# Shaping a minibinder against ribonuclease H

The target is ribonuclease H from Bacteroidales: MVQDSTTYYVWIGGSCDYGHKERAGGAAVVIEHNGSIISRDVISDLHTTEFRMMLTLMVKVMQEIPESSDIIFLTNAAYIQNFDKTPTSKSANRTSSESKDASSLAISAESRGKKARANSDLIIQCIEEKKRHKSVGVKIVQYHKSPLLIETHDRATEAMAKTRKEFHQKLQ

The starting binder is: LREELERANYAEQSRLVPEDELEDLFHAAANRFRRERGVPVDANRAWRSFKAGRPGPFAGLFRAFRRFFARIR

Predicted structure:
Amino acid sequence: MVQDSTTYYVWIGGSCDYGHKERAGGAAVVIEHNGSIISRDVISDLHTTEFRMMLTLMVKVMQEIPESSDIIFLTNAAYIQNFDKTPTSKSANRTSSESKDASSLAISAESRGKKARANSDLIIQCIEEKKRHKSVGVKIVQYHKSPLLIETHDRATEAMAKTRKEFHQKLQ
Amino acid sequence: LREELERANYAEQSRLVPEDELEDLFHAAANRFRRERGVPVDANRAWRSFKAGRPGPFAGLFRAFRRFFARIR
Repeated sequence: MVQDSTTYYVWIGGSCDYGHKERAGGAAVVIEHNGSIISRDVISDLHTTEFRMMLTLMVKVMQEIPESSDIIFLTNAAYIQNFDKTPTSKSANRTSSESKDASSLAISAESRGKKARANSDLIIQCIEEKKRHKSVGVKIVQYHKSPLLIETHDRATEAMAKTRKEFHQKLQ
Repeated sequence: LREELERANYAEQSRLVPEDELEDLFHAAANRFRRERGVPVDANRAWRSFKAGRPGPFAGLFRAFRRFFARIR
């Protein structure tokens, strides 16, 4: 696994203070390539969720890694594993033949019930970025056995807390 | 009110919070549960069971989620 020097291994973790009114959140990555850590990054925001932060950073990472690469995201968040299988668009092309106006139904994927999946905007972006690479996958790993994943969660939490503190300072 | 919120089922919670947000909260709680307890949990299967009102093997996760939900209102 680590012996595949051409693959980018991206440890990714997120955090969100769901109990806080402004819902501060963060995400962080550690990127390994050719047997060494080549990059670390962290983002934070308000009015977000743990998974919105992680998906946002996934898009950024896929944009920054050279095109036509092999990328594996490493996480304990099962939600992320399904990013290319659970989007609201899963059924968009499965519009049944009973629909007499197939082009209208395809265009009307804005149907509220069909498109009400959380984070579909970011999932679509992840799928588009995936197309620019040879392969992009997600591997679910055990948190307690993964020091770099623990680091990403800790850094995401620190960034979240800092953003929350900065917001309160602006109110003063 | 704490006991009522801590036993709120899917139907009761979904009247308070939109379903897409509720599902997101459920997955965050499942991720935390798995992280803290070291227990493998199929979160997608658990979510479907929660909506169906059938705890199956997920009773511990559902209790953790209901406490999480009650705390954040």

All structures and outcomes described here are computational predictions, not measurements.

## Binder helices 2 and 4

In trial 1, A29L/A59R is predicted to be strongly unfavorable for binding relative to the starting design, the first incumbent. Neither binder alanine, in helices 2 and 4 respectively, has a steady target contact, and the variant cannot be placed reliably on the target. The contacts do not explain this loss.

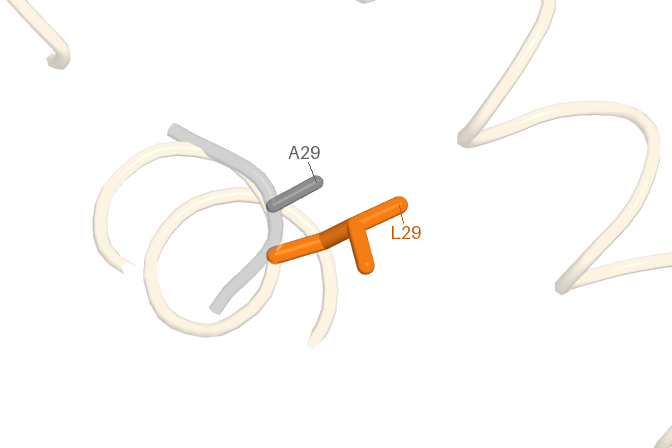
A29L is shown with the old side chain gray and the new one orange; target residues, blue in close-ups, are too distant to appear here. Dashes in these pictures mark polar contacts in a single prediction; a bond that most other predictions lack is treated as absent in the text.

Trial 2 evaluates H27G/A28W, and the result is a much looser predicted binder than the incumbent. Binder H27 rests against target F51 and Y79, and binder A28 against target Y18. The variant has no dependable binding geometry. Glycine removes a packing ring and tends to weaken helices, while tryptophan may overfill the space around a methyl group.

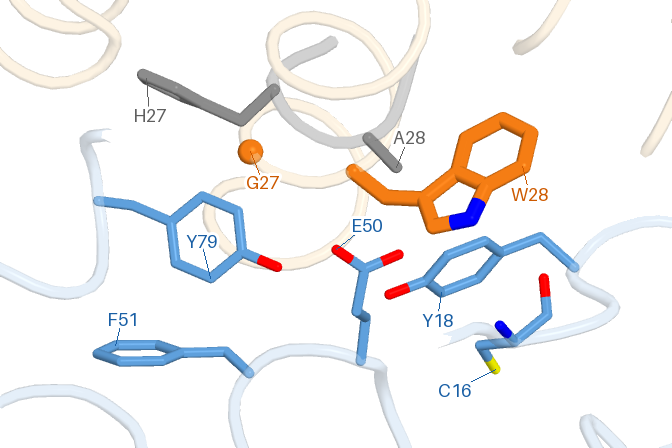
H27G/A28W is shown with target C16, Y18, E50, F51 and Y79.

For E23Y/R35D/F68Y, trial 3, the predicted effect on binding is highly unfavorable. Binder E23 has no steady partner, but R35 lies against target Y143 and H153 and makes a backbone hydrogen bond to target H144, while binder F68 meets target Y18. The variant's placement is uncertain. Aspartate may be too short to replace arginine, and it would put negative charge near target E50.

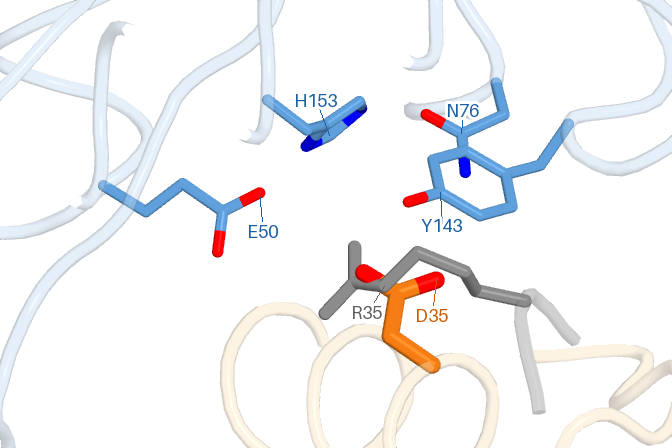
R35D is shown with target E50, N76, Y143 and H153.

## Around target Y18 and N76

When A28V/I72V is modeled in trial 4, the complex is greatly destabilized. Both original binder residues touch target Y18, and I72 also reaches target G19. No reliable arrangement emerges for the variant. Branched valine could crowd position 28 or shorten the reach of position 72; this trial cannot separate the two.

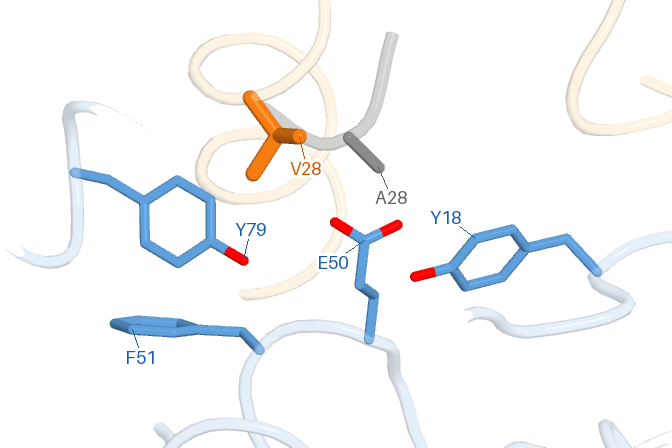
A28V is shown with target Y18, E50, F51 and Y79.

Trial 5 sets A28Y/R34Y/I72Y against the incumbent: predicted binding is far worse. Tyrosines replace two binder residues that touch target Y18, along with an arginine that hydrogen-bonds to the backbone of target N76. The new contacts are unresolved, but crowding around target Y18 is plausible.

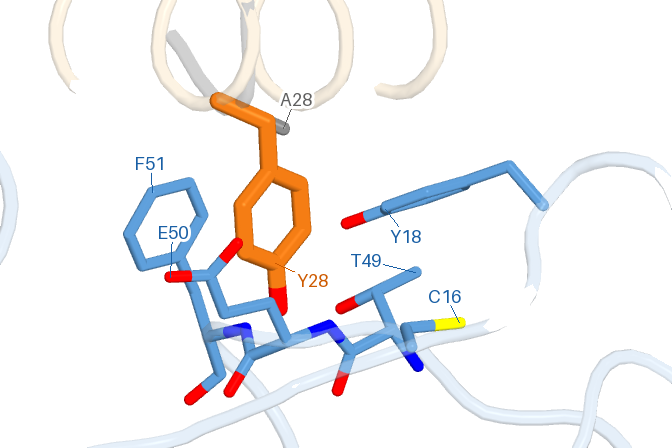
A28Y, overlaid on the incumbent's pose, is shown with target C16, Y18, T49, E50 and F51.

In trial 6, the modeled interaction of L25N/A28V/N31I loses much of the incumbent's strength. Binder L25 and A28 contact target Y18, while binder N31 hydrogen-bonds to target E50 and N76. The variant finds no convincing fit, perhaps because a nonpolar contact becomes polar and a hydrogen-bonding amide becomes a hydrocarbon.

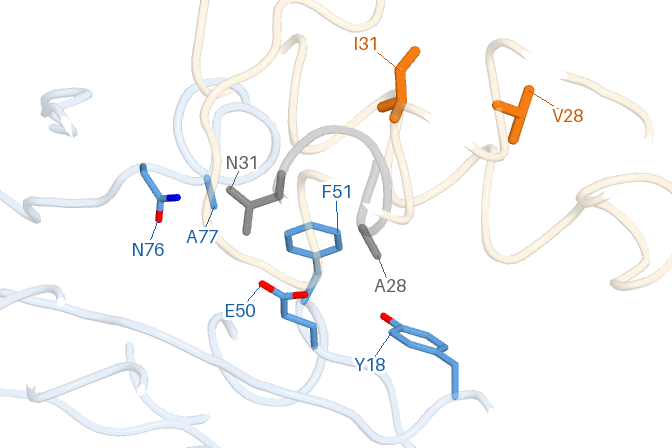
A28V/N31I, overlaid on the incumbent's pose, is shown with target Y18, E50, F51, N76 and A77.

H27I/A28V, trial 7, is predicted to be very unfavorable for binding. The variant cannot be positioned with confidence. Isoleucine may match target F51 and Y79 less well than the flat histidine ring, and valine again adds bulk beside target Y18. The starting design remains the incumbent.

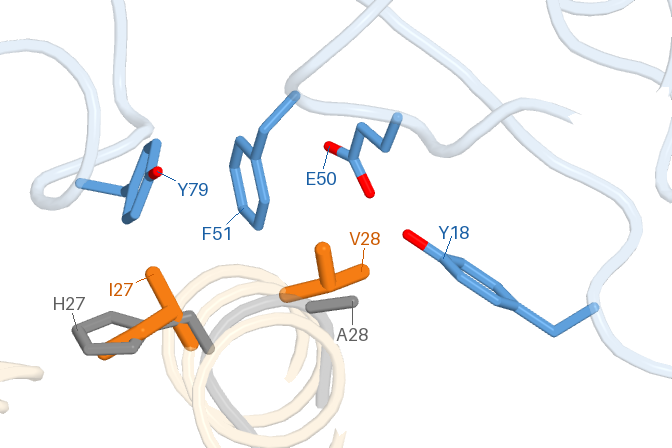
H27I/A28V, overlaid on the incumbent's pose, is shown with target Y18, E50, F51 and Y79.

## Binder position 24, the loop after helix 2, and helix 4

Trial 8 evaluates D24E/G38V/P40D, giving a much tighter predicted binder than the incumbent. Binder D24 only grazes the target, whereas the longer E24 hydrogen-bonds to target T49 and N119 and packs against T49, F51 and Y79. In the binder loop, neither G38 nor P40 has a steady contact; V38 now meets target H144, and D40 brushes target Q142. Glutamate's extra reach is a plausible contributor, though its effect is not isolated. All three mutations carry forward.

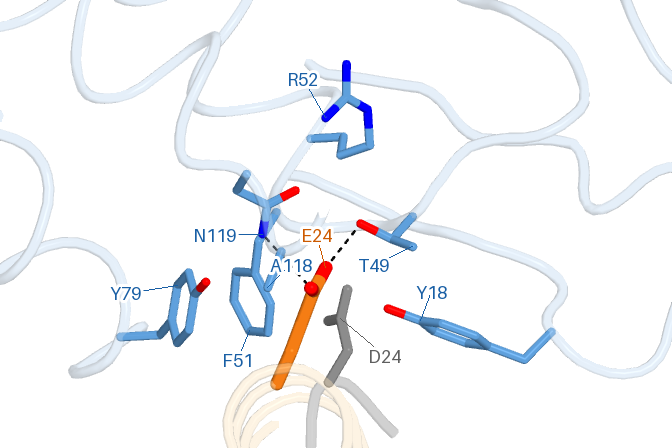
D24E is shown with target residues including T49, F51, Y79, A118 and N119.

For D40E/F68V, trial 9, the computed effect on binding is strongly unfavorable, and the incumbent stays. Binder D40 only skims target Q142, whereas binder F68 lies against target Y18. The variant has no trustworthy placement, but losing aromatic packing seems a likelier cause than lengthening a peripheral acid.

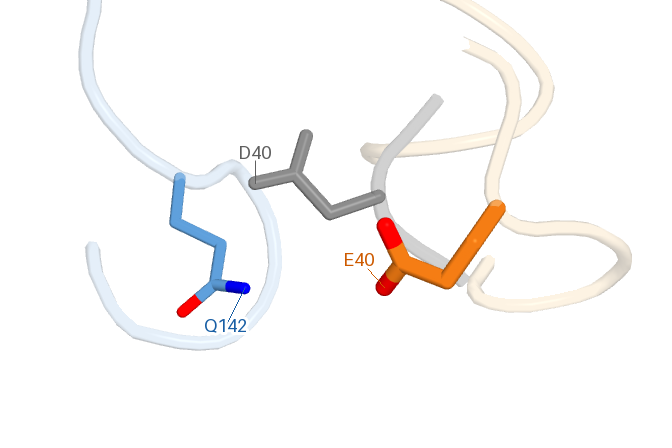
D40E, overlaid on the incumbent's pose, is shown with target Q142.

When V38D/I72V is modeled in trial 10, the complex is stabilized, and this variant becomes the incumbent. Binder position 38 trades packing against target H144 for a light touch on Q142, while binder V72 keeps the contact with target Y18. These contacts do not readily explain the gain. Valine is tolerated at position 72 here, however, which suggests that A28V is the main liability in trial 4.

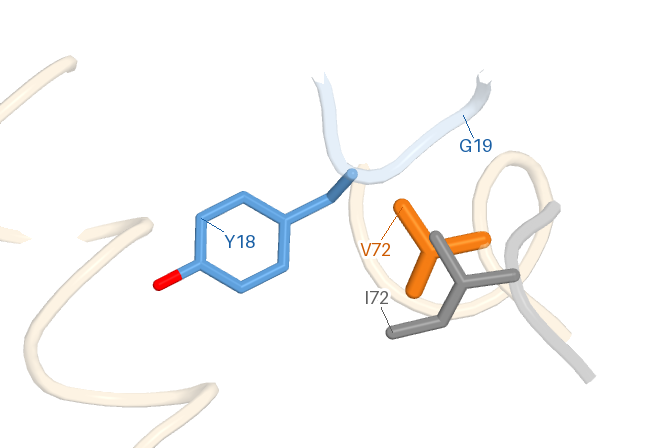
I72V is shown with target Y18 and G19.

## The helix 2 face near target E50

Trial 11 compares A28Y/N31I/E36T with the incumbent: predicted binding is far worse. Binder A28 touches target Y18, binder N31 hydrogen-bonds to target E50 and rests on A77, and binder E36 has no steady partner. The variant's contacts cannot be assigned. Enlarging position 28 again accompanies a large loss, suggesting a tight space, although that position never changes alone.

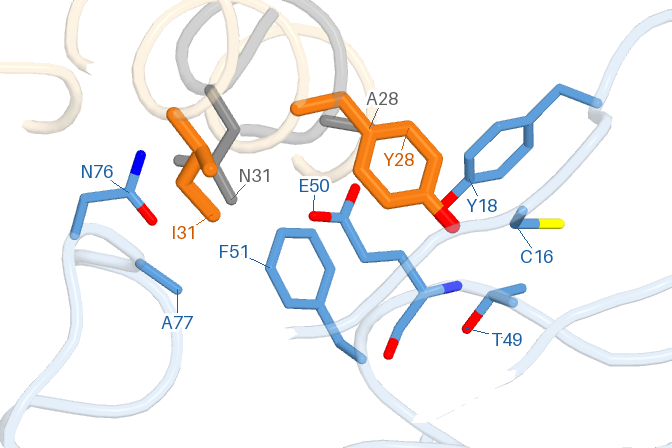
A28Y/N31I, overlaid on the incumbent's pose, is shown with target residues including Y18, E50, N76 and A77.

In trial 12, the predicted interaction of E24D/R32I weakens sharply against the incumbent. No clear bound arrangement emerges. Shortening binder E24 probably gives up its hydrogen bonds to target T49 and N119 and its packing on F51 and Y79. Binder R32 scarcely contacts target C16, but removing its positive charge may also matter.

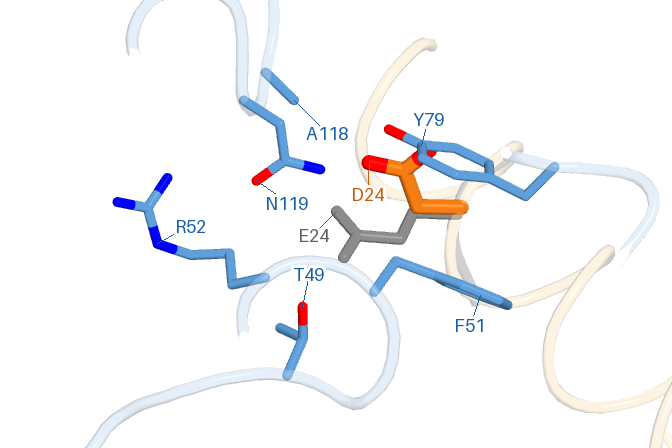
E24D, overlaid on the incumbent's pose, is shown with target residues including T49, F51, Y79 and N119.

## The target loop from Q142 to H144

D38R/R71Q, trial 13, is predicted to be unfavorable for binding. Binder R38 packs against target H144 where D38 only brushes Q142, and binder Q71 loses arginine's faint contact with target G19. The contacts leave the cause unclear, but as in trial 10, more packing on target H144 does not ensure a better design.

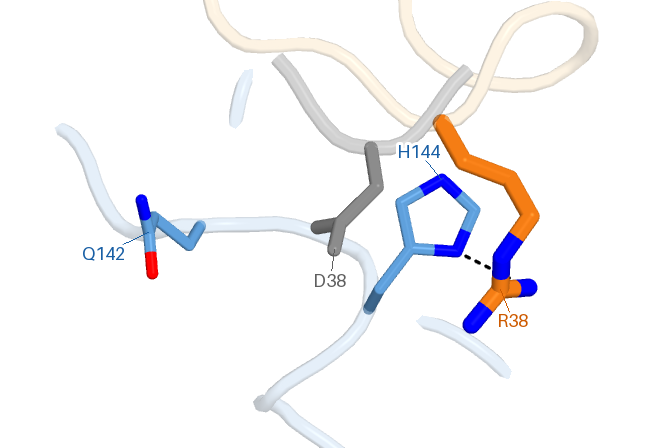
D38R is shown with target Q142 and H144.

Trial 14 evaluates R35K/R37K, and the variant is expected to bind more loosely than the incumbent, which stays. Binder K35 retains contact with target Y143 and the backbone hydrogen bond to H144, but lacks arginine's salt bridge to target E50 and its packing on H153. Binder position 37 has no steady contact either way. Positive charge alone therefore seems insufficient at position 35, where arginine's reach and broad guanidinium group probably matter.

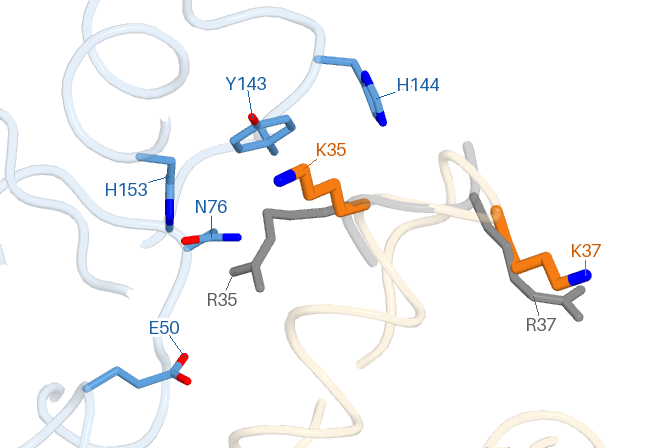
R35K/R37K is shown with target E50, N76, Y143, H144 and H153.

## The packing surfaces at target F51, A78 and Y18

For E24V/R34Q, trial 15, the predicted effect on binding is favorable, and both mutations carry forward. Binder V24 gives up glutamate's hydrogen bonds yet still packs against target T49, F51 and Y79, suggesting that covering this patch matters more than bonding to it. Binder Q34 loses the hydrogen bond to the backbone of target N76 and only grazes N76 and H144.

Contacts also shift elsewhere. Binder R32 gains packing on target Y18 and a salt bridge to target E50, while binder N31 loses its hydrogen bond to that acid. Binder N44 gains a hydrogen bond to the backbone of target A78. The benefit may come from this rearrangement and cannot be assigned to either mutation alone.

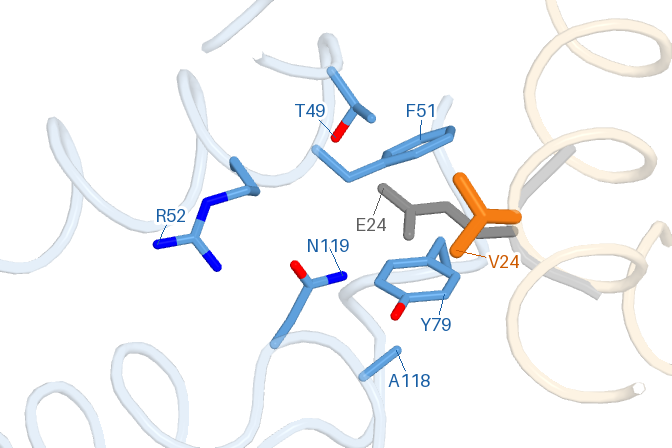
E24V is shown with target T49, F51, R52, Y79, A118 and N119.

When A43L/V72L is modeled in trial 16, the complex is greatly destabilized. In binder helix 3, L43 packs against target A78, which alanine only skims, and binder L72 maintains contact with target Y18. However, binder D20 and N44 lose their hydrogen bonds to the backbones of target A118 and A78, respectively. The larger side chains may push the binder out of alignment.

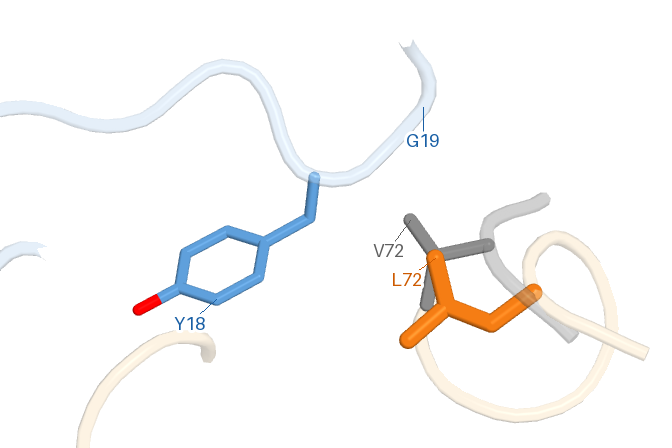
V72L is shown with target Y18 and G19.

## The interface as a whole

The best design comes from trial 15 and carries D24V/R34Q/G38D/P40D/I72V relative to the start. Its interface is modeled with confidence, and its predicted binding is far better than the starting design's.

Its sequence is: LREELERANYAEQSRLVPEDELEVLFHAAANRFQRERDVDVDANRAWRSFKAGRPGPFAGLFRAFRRFFARVR

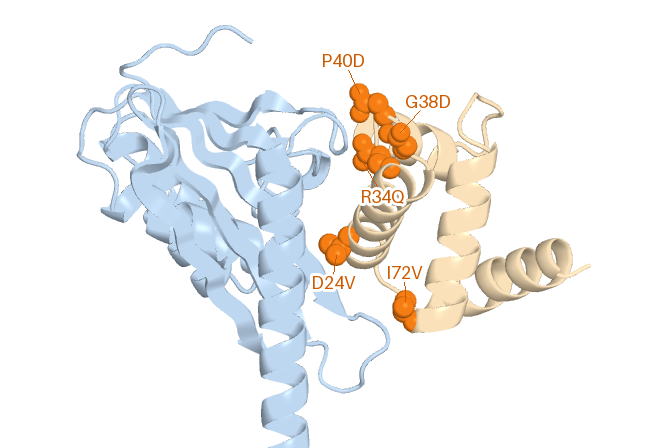
The final complex is shown with the target pale blue, the binder pale orange and side chains that differ from the start as orange spheres.

The predictions favor an interface carried by binder helix 2, with support from helix 4. Target Y18 is surrounded by binder L25, a small A28, an aromatic F68 and a compact V72. The patch at target F51 and Y79 suits binder H27 and a side chain at position 24 that packs against it, such as valine. Binder arginines suit position 32, which pairs with target E50, and position 35, which lies along target Y143 and H153. Binder D20 and N44 supply hydrogen bonds to the target backbone, while loop residues D38 and D40 rest against target H144 and Q142.

The predictions disfavor variants that enlarge binder A28, remove the rings at positions 27 or 68, put isoleucine at 31 or 32, replace R35, or place leucines at both 43 and 72. Because every trial combines mutations, each of these preferences is an inference about its position.